Antibody Fv design against an OmpR/PhoB-type domain

The antibody Fv covers a largely helical surface of its target, an OmpR/PhoB-type domain-containing protein from the Terrabacteria group, and reaches onto nearby loops and a strand. This surface mixes aromatic and aliphatic side chains with both acidic and basic ones.

Target sequence: MFRPEELLARIRVALRRNISEQSLDQAQPIFVNGNLQIDYLANTVFVHGKEVHLTPIEYKLLVVLSKHVGKVLTHNFLLKEVWQTVLQSDVPSLRVFMATLRKKIEEDPANPKYIQTHIRVGYRMLRHVEEE

Starting Fv: VH: EVQLVQSGAEVKKPGESLKISCKGSGYSSTFPPIGWVRQMPGKGLEWMGIIFPNYGETRYSPSFQGQVTISADKSITTAYLQWSSLKASDTAMYYCARYSSGGPTISLDLWGQGTLVTVSS VL: DIVMTQTPLSSPVTLGQPASISCRSSQSLLDLEGYEHLSWLQQRPGQPPRLLIYEASERASGVPDRFSGSGAGTDFTLKISRVEAEDVGVYYCMQTVDLPYTFGGGTKVEIK

The predicted pose of the binder on its target:
Amino acid sequence: MFRPEELLARIRVALRRNISEQSLDQAQPIFVNGNLQIDYLANTVFVHGKEVHLTPIEYKLLVVLSKHVGKVLTHNFLLKEVWQTVLQSDVPSLRVFMATLRKKIEEDPANPKYIQTHIRVGYRMLRHVEEE
Amino acid sequence: EVQLVQSGAEVKKPGESLKISCKGSGYSSTFPPIGWVRQMPGKGLEWMGIIFPNYGETRYSPSFQGQVTISADKSITTAYLQWSSLKASDTAMYYCARYSSGGPTISLDLWGQGTLVTVSS
Amino acid sequence: DIVMTQTPLSSPVTLGQPASISCRSSQSLLDLEGYEHLSWLQQRPGQPPRLLIYEASERASGVPDRFSGSGAGTDFTLKISRVEAEDVGVYYCMQTVDLPYTFGGGTKVEIK
């Protein structure tokens, strides 16, 4: 019986091979970016192989960012994608949810590796090569 | 004029349940986040938690996690603070406050009048 | 949790004279966008708290210009340039940079 991190590593290898053969973005059940892993089917998140509990909103934000790696997503885009409404008064709430998300997935939330702030614009997930 | 109107003072015995309310009035079509603050007699302010009604999310201070339930009803712009079993140590003034909008930071820019809860044997 | 330390605990002031209240945080209140998440609240006797200052230095609507906030990072100051009788009460600093949000212990301003 595999440990969670061994299972995830084996899934990552299979997904890399499958992606290069098919170029299918909608067929990816597992997202991998450095030490961050998301199982889209199970709605589970792992950081350094350890499961991390996210609230529904934190998870939705992470998923939206993960599907647009490298792209700056505006405050309005994130509000629309996650809550299907765009109110200027909601940007401070979005900052709260991003801060709590960063505390759960970033090693140092003050120097984030995954979720970069673009001042007055929005947020971007940065792509990383897996370390170690 | 926008106001937060809290339910009236309560006198309770230990072990009883209680749900107090904070109703927003005014012309806002959005229900802003609402925070709850405790002030024990003669003491300072303690942040209890915040609810984001439009997002279905709540955040608690660790000191109050599991001790109270914060909820809201969007249809009547009302937030609630609720105990399943009151203790004498719950005797305090409880304030609700509106999470600010229109600026880059959170501030509590509108406060309810307070609800005095007295729990005595 | 971010600890907020206020000094002095009590500030007796002659009418028309200035008052100054200090707030120190255990961690920086500066966010990644450069905003200071520090508010000042006033609680008059028998009343709910009232927002005076947000973002360390911005006066809330309807707050007289004799109230001013300054500071950055971990050190903040609220000043009342000329204390009036209506300024009697307890003043709190509050941080909203990180959950759980926390208050200072309060500073009582009173007329001597």

All structures and outcomes here are computed predictions, untested by experiment. Numbering is sequential along each chain and follows no antibody scheme. Each design is compared with the parent sequence, meaning the best one so far.

The first design makes the heavy-chain change Y99I in CDR-H3, and its complex is predicted to be about as tight as the starting one. Heavy-chain Y99 rests against target P92 and hydrogen bonds to its backbone, while isoleucine makes no lasting contact. A backbone hydrogen bond from light-chain L99 to target K103 also disappears. These contacts appear dispensable, and the parent sequence stays.

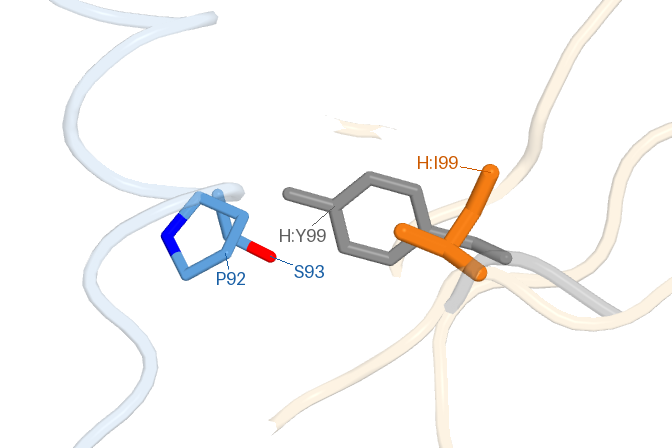
Heavy-chain Y99I beside target P92 and S93, with the old side chain gray, the new one orange and target residues blue. In every panel, a dashed line is a polar contact in that particular model; the text goes by what most predictions agree on, which may be fewer bonds.

The light-chain E33V variant, altered in CDR-L1, probably binds far less strongly, according to the model. The glutamate forms a salt bridge with target R95 and lies against T117 and I119. The variant cannot be placed reliably on the target, so its contacts are unknown, but losing the charge pair is a plausible cause.

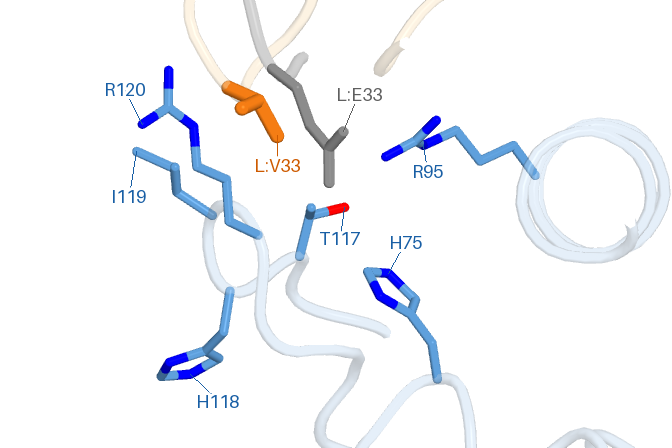
Light-chain E33V with target R95, T117, I119 and R120.

In silico, heavy-chain Y55V in CDR-H2 should raise affinity greatly. Tyrosine contacts target W83, D90 and F97, hydrogen bonding to D90. Valine sits against target I57, W83 and F97, and heavy-chain N54 takes over the bond to D90. Light-chain E33 gains a hydrogen bond to the target R120 backbone, while heavy-chain T30 leaves target L87. A compact nonpolar side chain may let the Fv settle better on this hydrophobic patch. The change is carried forward.

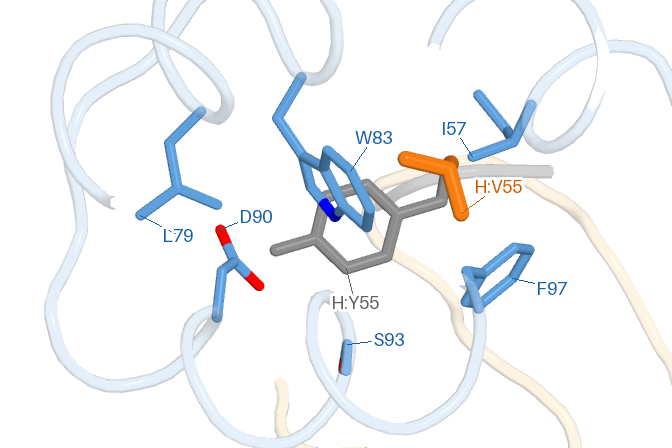
Heavy-chain Y55V among target I57, W83, D90 and F97.

With heavy-chain S101T in CDR-H3, the modelled complex is about as tight as that of the parent sequence. Serine lies against target S89, whereas threonine only grazes target P92. The S89 contact seems to matter little, and the change is not kept.

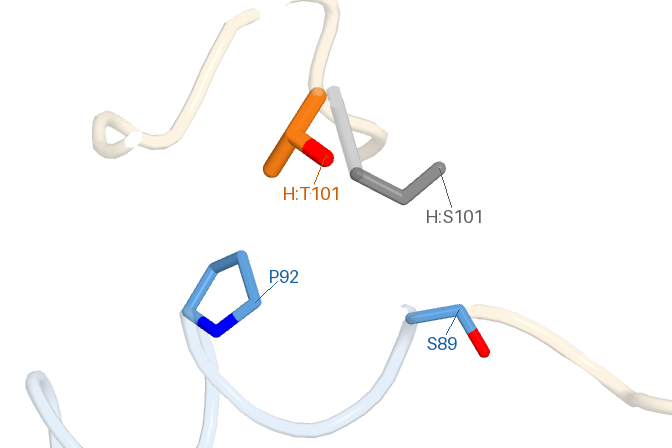
Heavy-chain S101T near target S89 and P92.

The variant combining heavy-chain P33D+R59Y with light-chain D98W is expected to bind far less strongly. In the parent sequence, heavy-chain P33 in CDR-H1 brushes target S93, heavy-chain R59 in CDR-H2 pairs with target E58 and touches F97, and light-chain D98 in CDR-L3 pairs with target K103. The variant has no dependable pose. Trading both charged partners for aromatics may be costly, but no single change can be blamed.

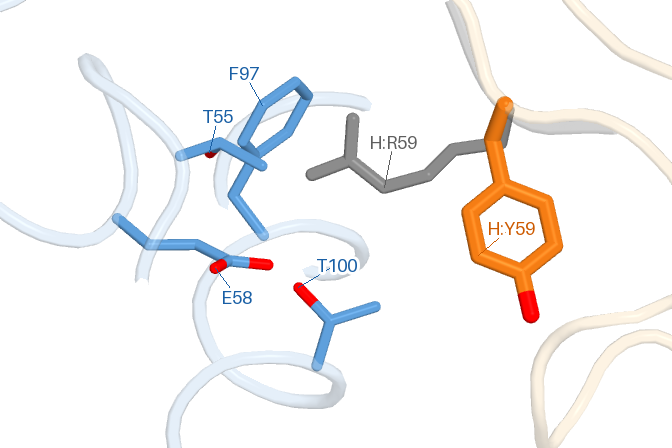
Heavy-chain R59Y, laid onto the earlier design's pose, with target T55, E58, F97 and T100.

In silico, heavy-chain E57F in CDR-H2 should lower affinity sharply. The glutamate hydrogen bonds to target T55 and the I57 backbone, and lies against both residues and F97. The model finds no trustworthy placement for the variant. A phenyl ring cannot make those bonds, which suggests that this spot needs a polar acceptor despite its hydrophobic neighbours.

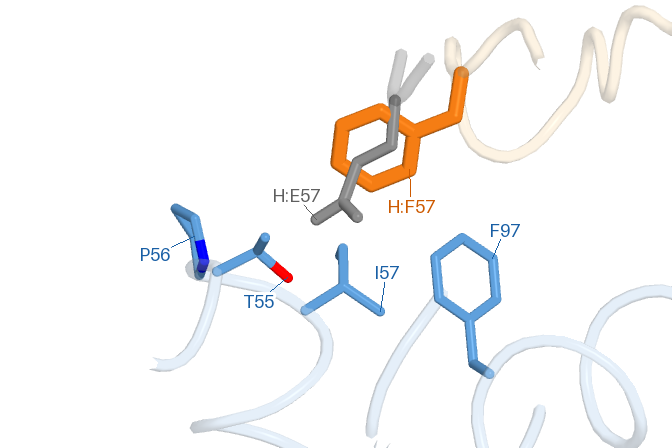
Heavy-chain E57F beside target T55, P56, I57 and F97.

The complex with heavy-chain P104N in CDR-H3 is predicted to hold about as tightly as that of the parent sequence. Proline only skims target R95, while asparagine hydrogen bonds to it through the binder backbone. Heavy-chain T30 regains target L87, but heavy-chain N54 loses its bond to target D90. The gains and loss may cancel, and proline stays.

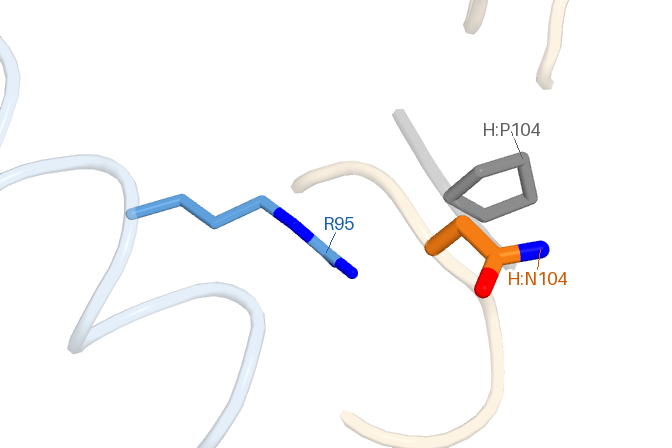
Heavy-chain P104N next to target R95.

The variant with heavy-chain S101H+G103Q and light-chain E33Y probably binds far less strongly, by the model's estimate. In CDR-H3, histidine keeps the contact with target S89, and glutamine trades a faint contact with target R95 for one with P92. The light-chain tyrosine lies against target R95, T117 and I119 and hydrogen bonds to Y123, but lacks the R95 salt bridge and R120 backbone bond. Light-chain L32 and D98 also lose packing against target P112 and K103, respectively. As with E33V, the missing charge is a suspect, though this design does not isolate it.

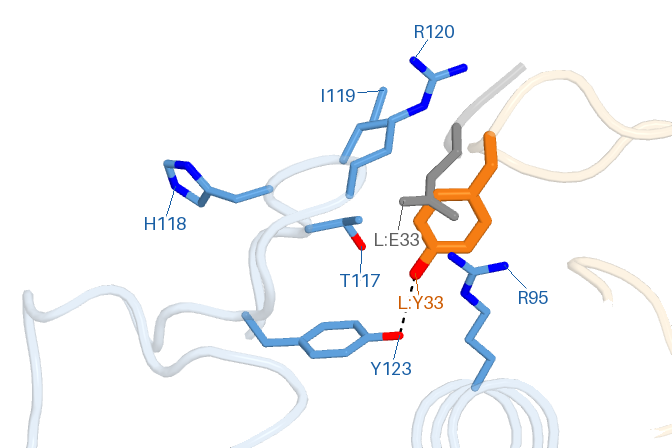
Light-chain E33Y with target R95, T117, I119, R120 and Y123.

In silico, heavy-chain R59P should lower affinity. Arginine forms a salt bridge with target E58 and leans on F97, while proline makes no persistent contact. Heavy-chain T30 returns to target L87, apparently too little to compensate. Proline may also strain the local backbone.

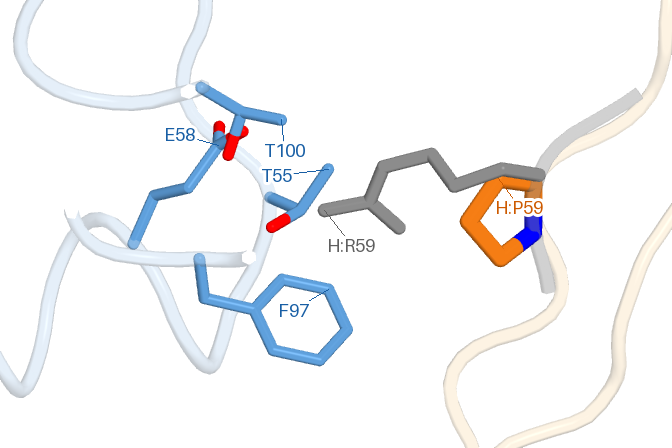
Heavy-chain R59P near target E58 and F97.

The complex with light-chain L99F in CDR-L3 is computed to be tighter than that of the parent sequence. Leucine offers a backbone hydrogen bond to target K103, whereas phenylalanine lies against target V96 and T100. Heavy-chain F52 gives up target V96, and heavy-chain T30 picks up target L87. The ring plausibly buries more of this helix face, and the change joins the parent sequence.

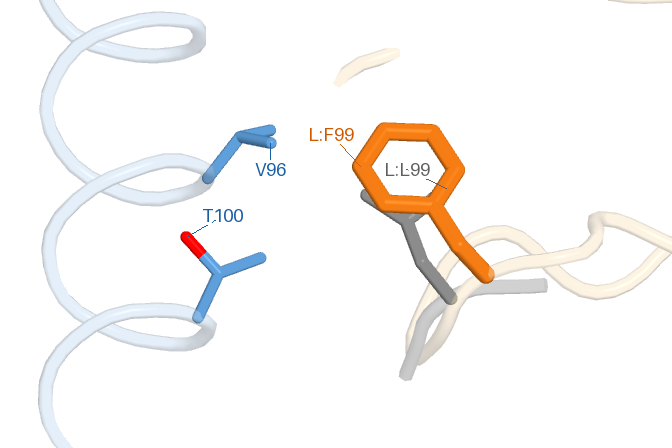
Light-chain L99F with target V96 and T100.

The light-chain L32P variant, altered in CDR-L1, is expected to bind less strongly. Leucine nestles against target R102, A110 and P112, while proline makes only glancing contact with target R102, T117 and I119. The longer side chain seems necessary to reach the target loop carrying A110 and P112.

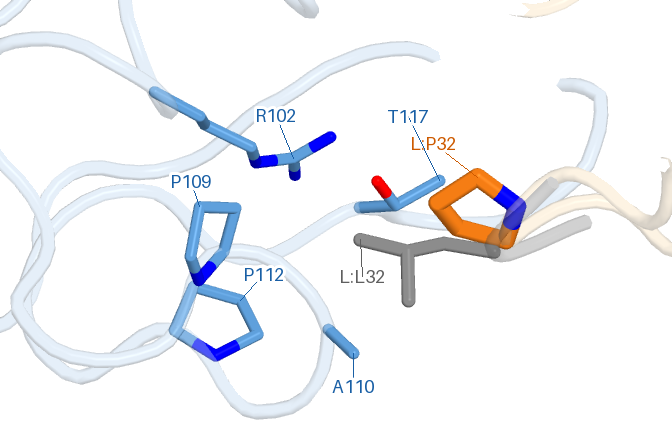
Light-chain L32P near target R102, A110, P112 and T117.

In silico, heavy-chain V55W should lower affinity. Tryptophan keeps valine's contacts with target I57, W83 and F97 and adds L79, S93 and L94, so contacts alone do not explain the result. Since tyrosine also fares worse than valine, large rings may crowd this site.

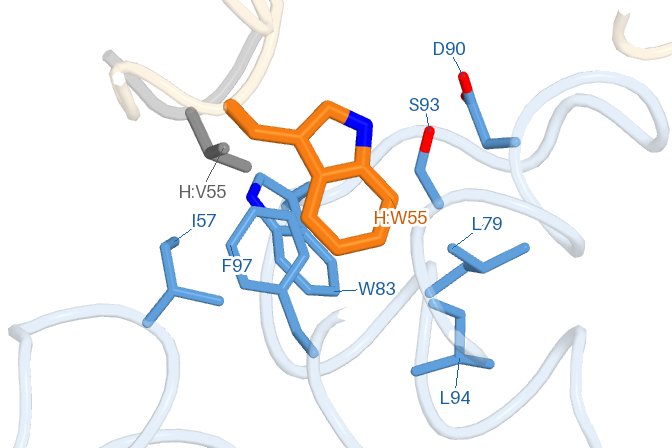
Heavy-chain V55W among target I57, L79, W83, S93, L94 and F97.

With heavy-chain P104D, the predicted complex is about as tight as that of the parent sequence. Proline lightly touches target P92 and R95, while aspartate makes both a backbone hydrogen bond and a salt bridge to R95. The cost of stripping water from the charges may offset their attraction. The change is not kept.

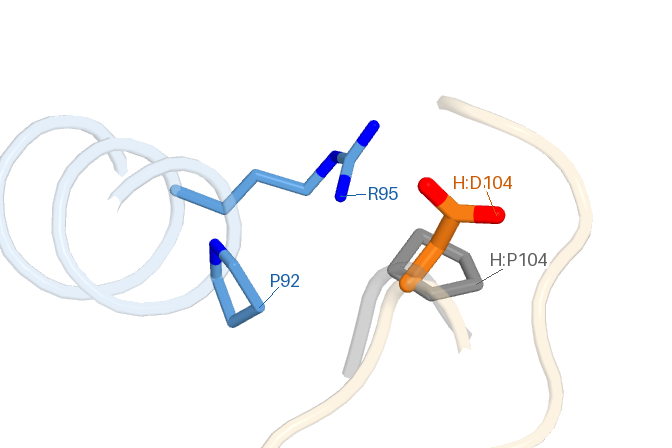
Heavy-chain P104D beside target P92 and R95.

The variant with heavy-chain N54K+I106L and light-chain V97K probably binds more strongly, according to the model. In CDR-H2, asparagine scarcely reaches target W83 and D90, whereas lysine lies against both and forms a salt bridge with D90. In CDR-H3, leucine keeps isoleucine's contacts with target P92 and V96. Light-chain position 97 in CDR-L3 makes no lasting contact either way, and heavy-chain T30 loses target L87. The salt bridge is a plausible contributor, but the changes are not tested separately. All three are kept.

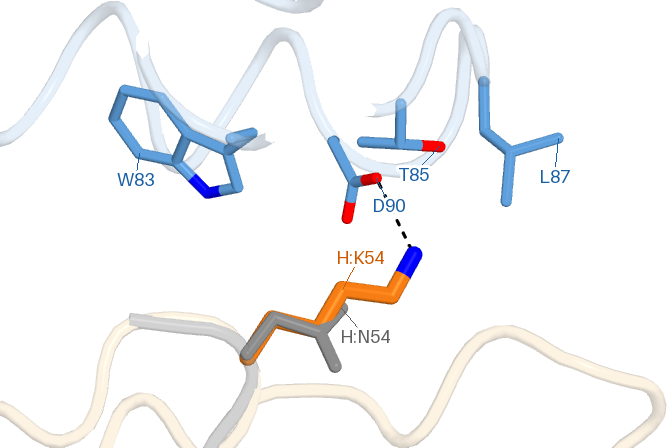
Heavy-chain N54K with target W83, T85, L87 and D90.

The best design overall carries heavy-chain N54K+Y55V+I106L and light-chain V97K+L99F. It is predicted to bind far more strongly than the starting Fv, with a confidently modelled interface.

Final Fv: VH: EVQLVQSGAEVKKPGESLKISCKGSGYSSTFPPIGWVRQMPGKGLEWMGIIFPKVGETRYSPSFQGQVTISADKSITTAYLQWSSLKASDTAMYYCARYSSGGPTLSLDLWGQGTLVTVSS VL: DIVMTQTPLSSPVTLGQPASISCRSSQSLLDLEGYEHLSWLQQRPGQPPRLLIYEASERASGVPDRFSGSGAGTDFTLKISRVEAEDVGVYYCMQTKDFPYTFGGGTKVEIK

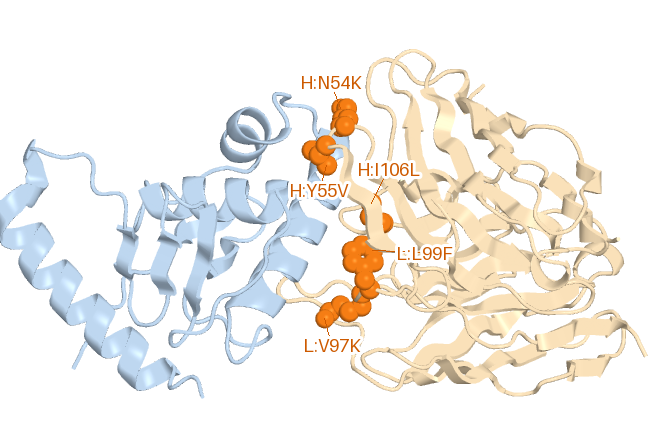
The whole final complex, with the target pale blue, the binder pale orange and side chains that differ from the start as orange spheres.

The predictions favor a binder whose CDR-H2 covers the target's I57, W83 and F97 patch with a compact nonpolar side chain at heavy-chain 55, alongside heavy-chain F52. Around the patch they favor heavy-chain E57 for target T55 and the I57 backbone, heavy-chain R59 for target E58 and, less certainly, heavy-chain K54 for target D90. They also favor an acid at light-chain 33 facing target R95, which light-chain D31 also pairs with in the final model, a leucine at light-chain 32 for the target loop, and an aromatic at light-chain 99 over target V96 and T100. The single changes tried at heavy-chain 99, 101 and 104 make little difference. The predictions argue against large rings at heavy-chain 55, proline at heavy-chain 59 or light-chain 32, and hydrophobic replacements for the glutamates at heavy-chain 57 and light-chain 33.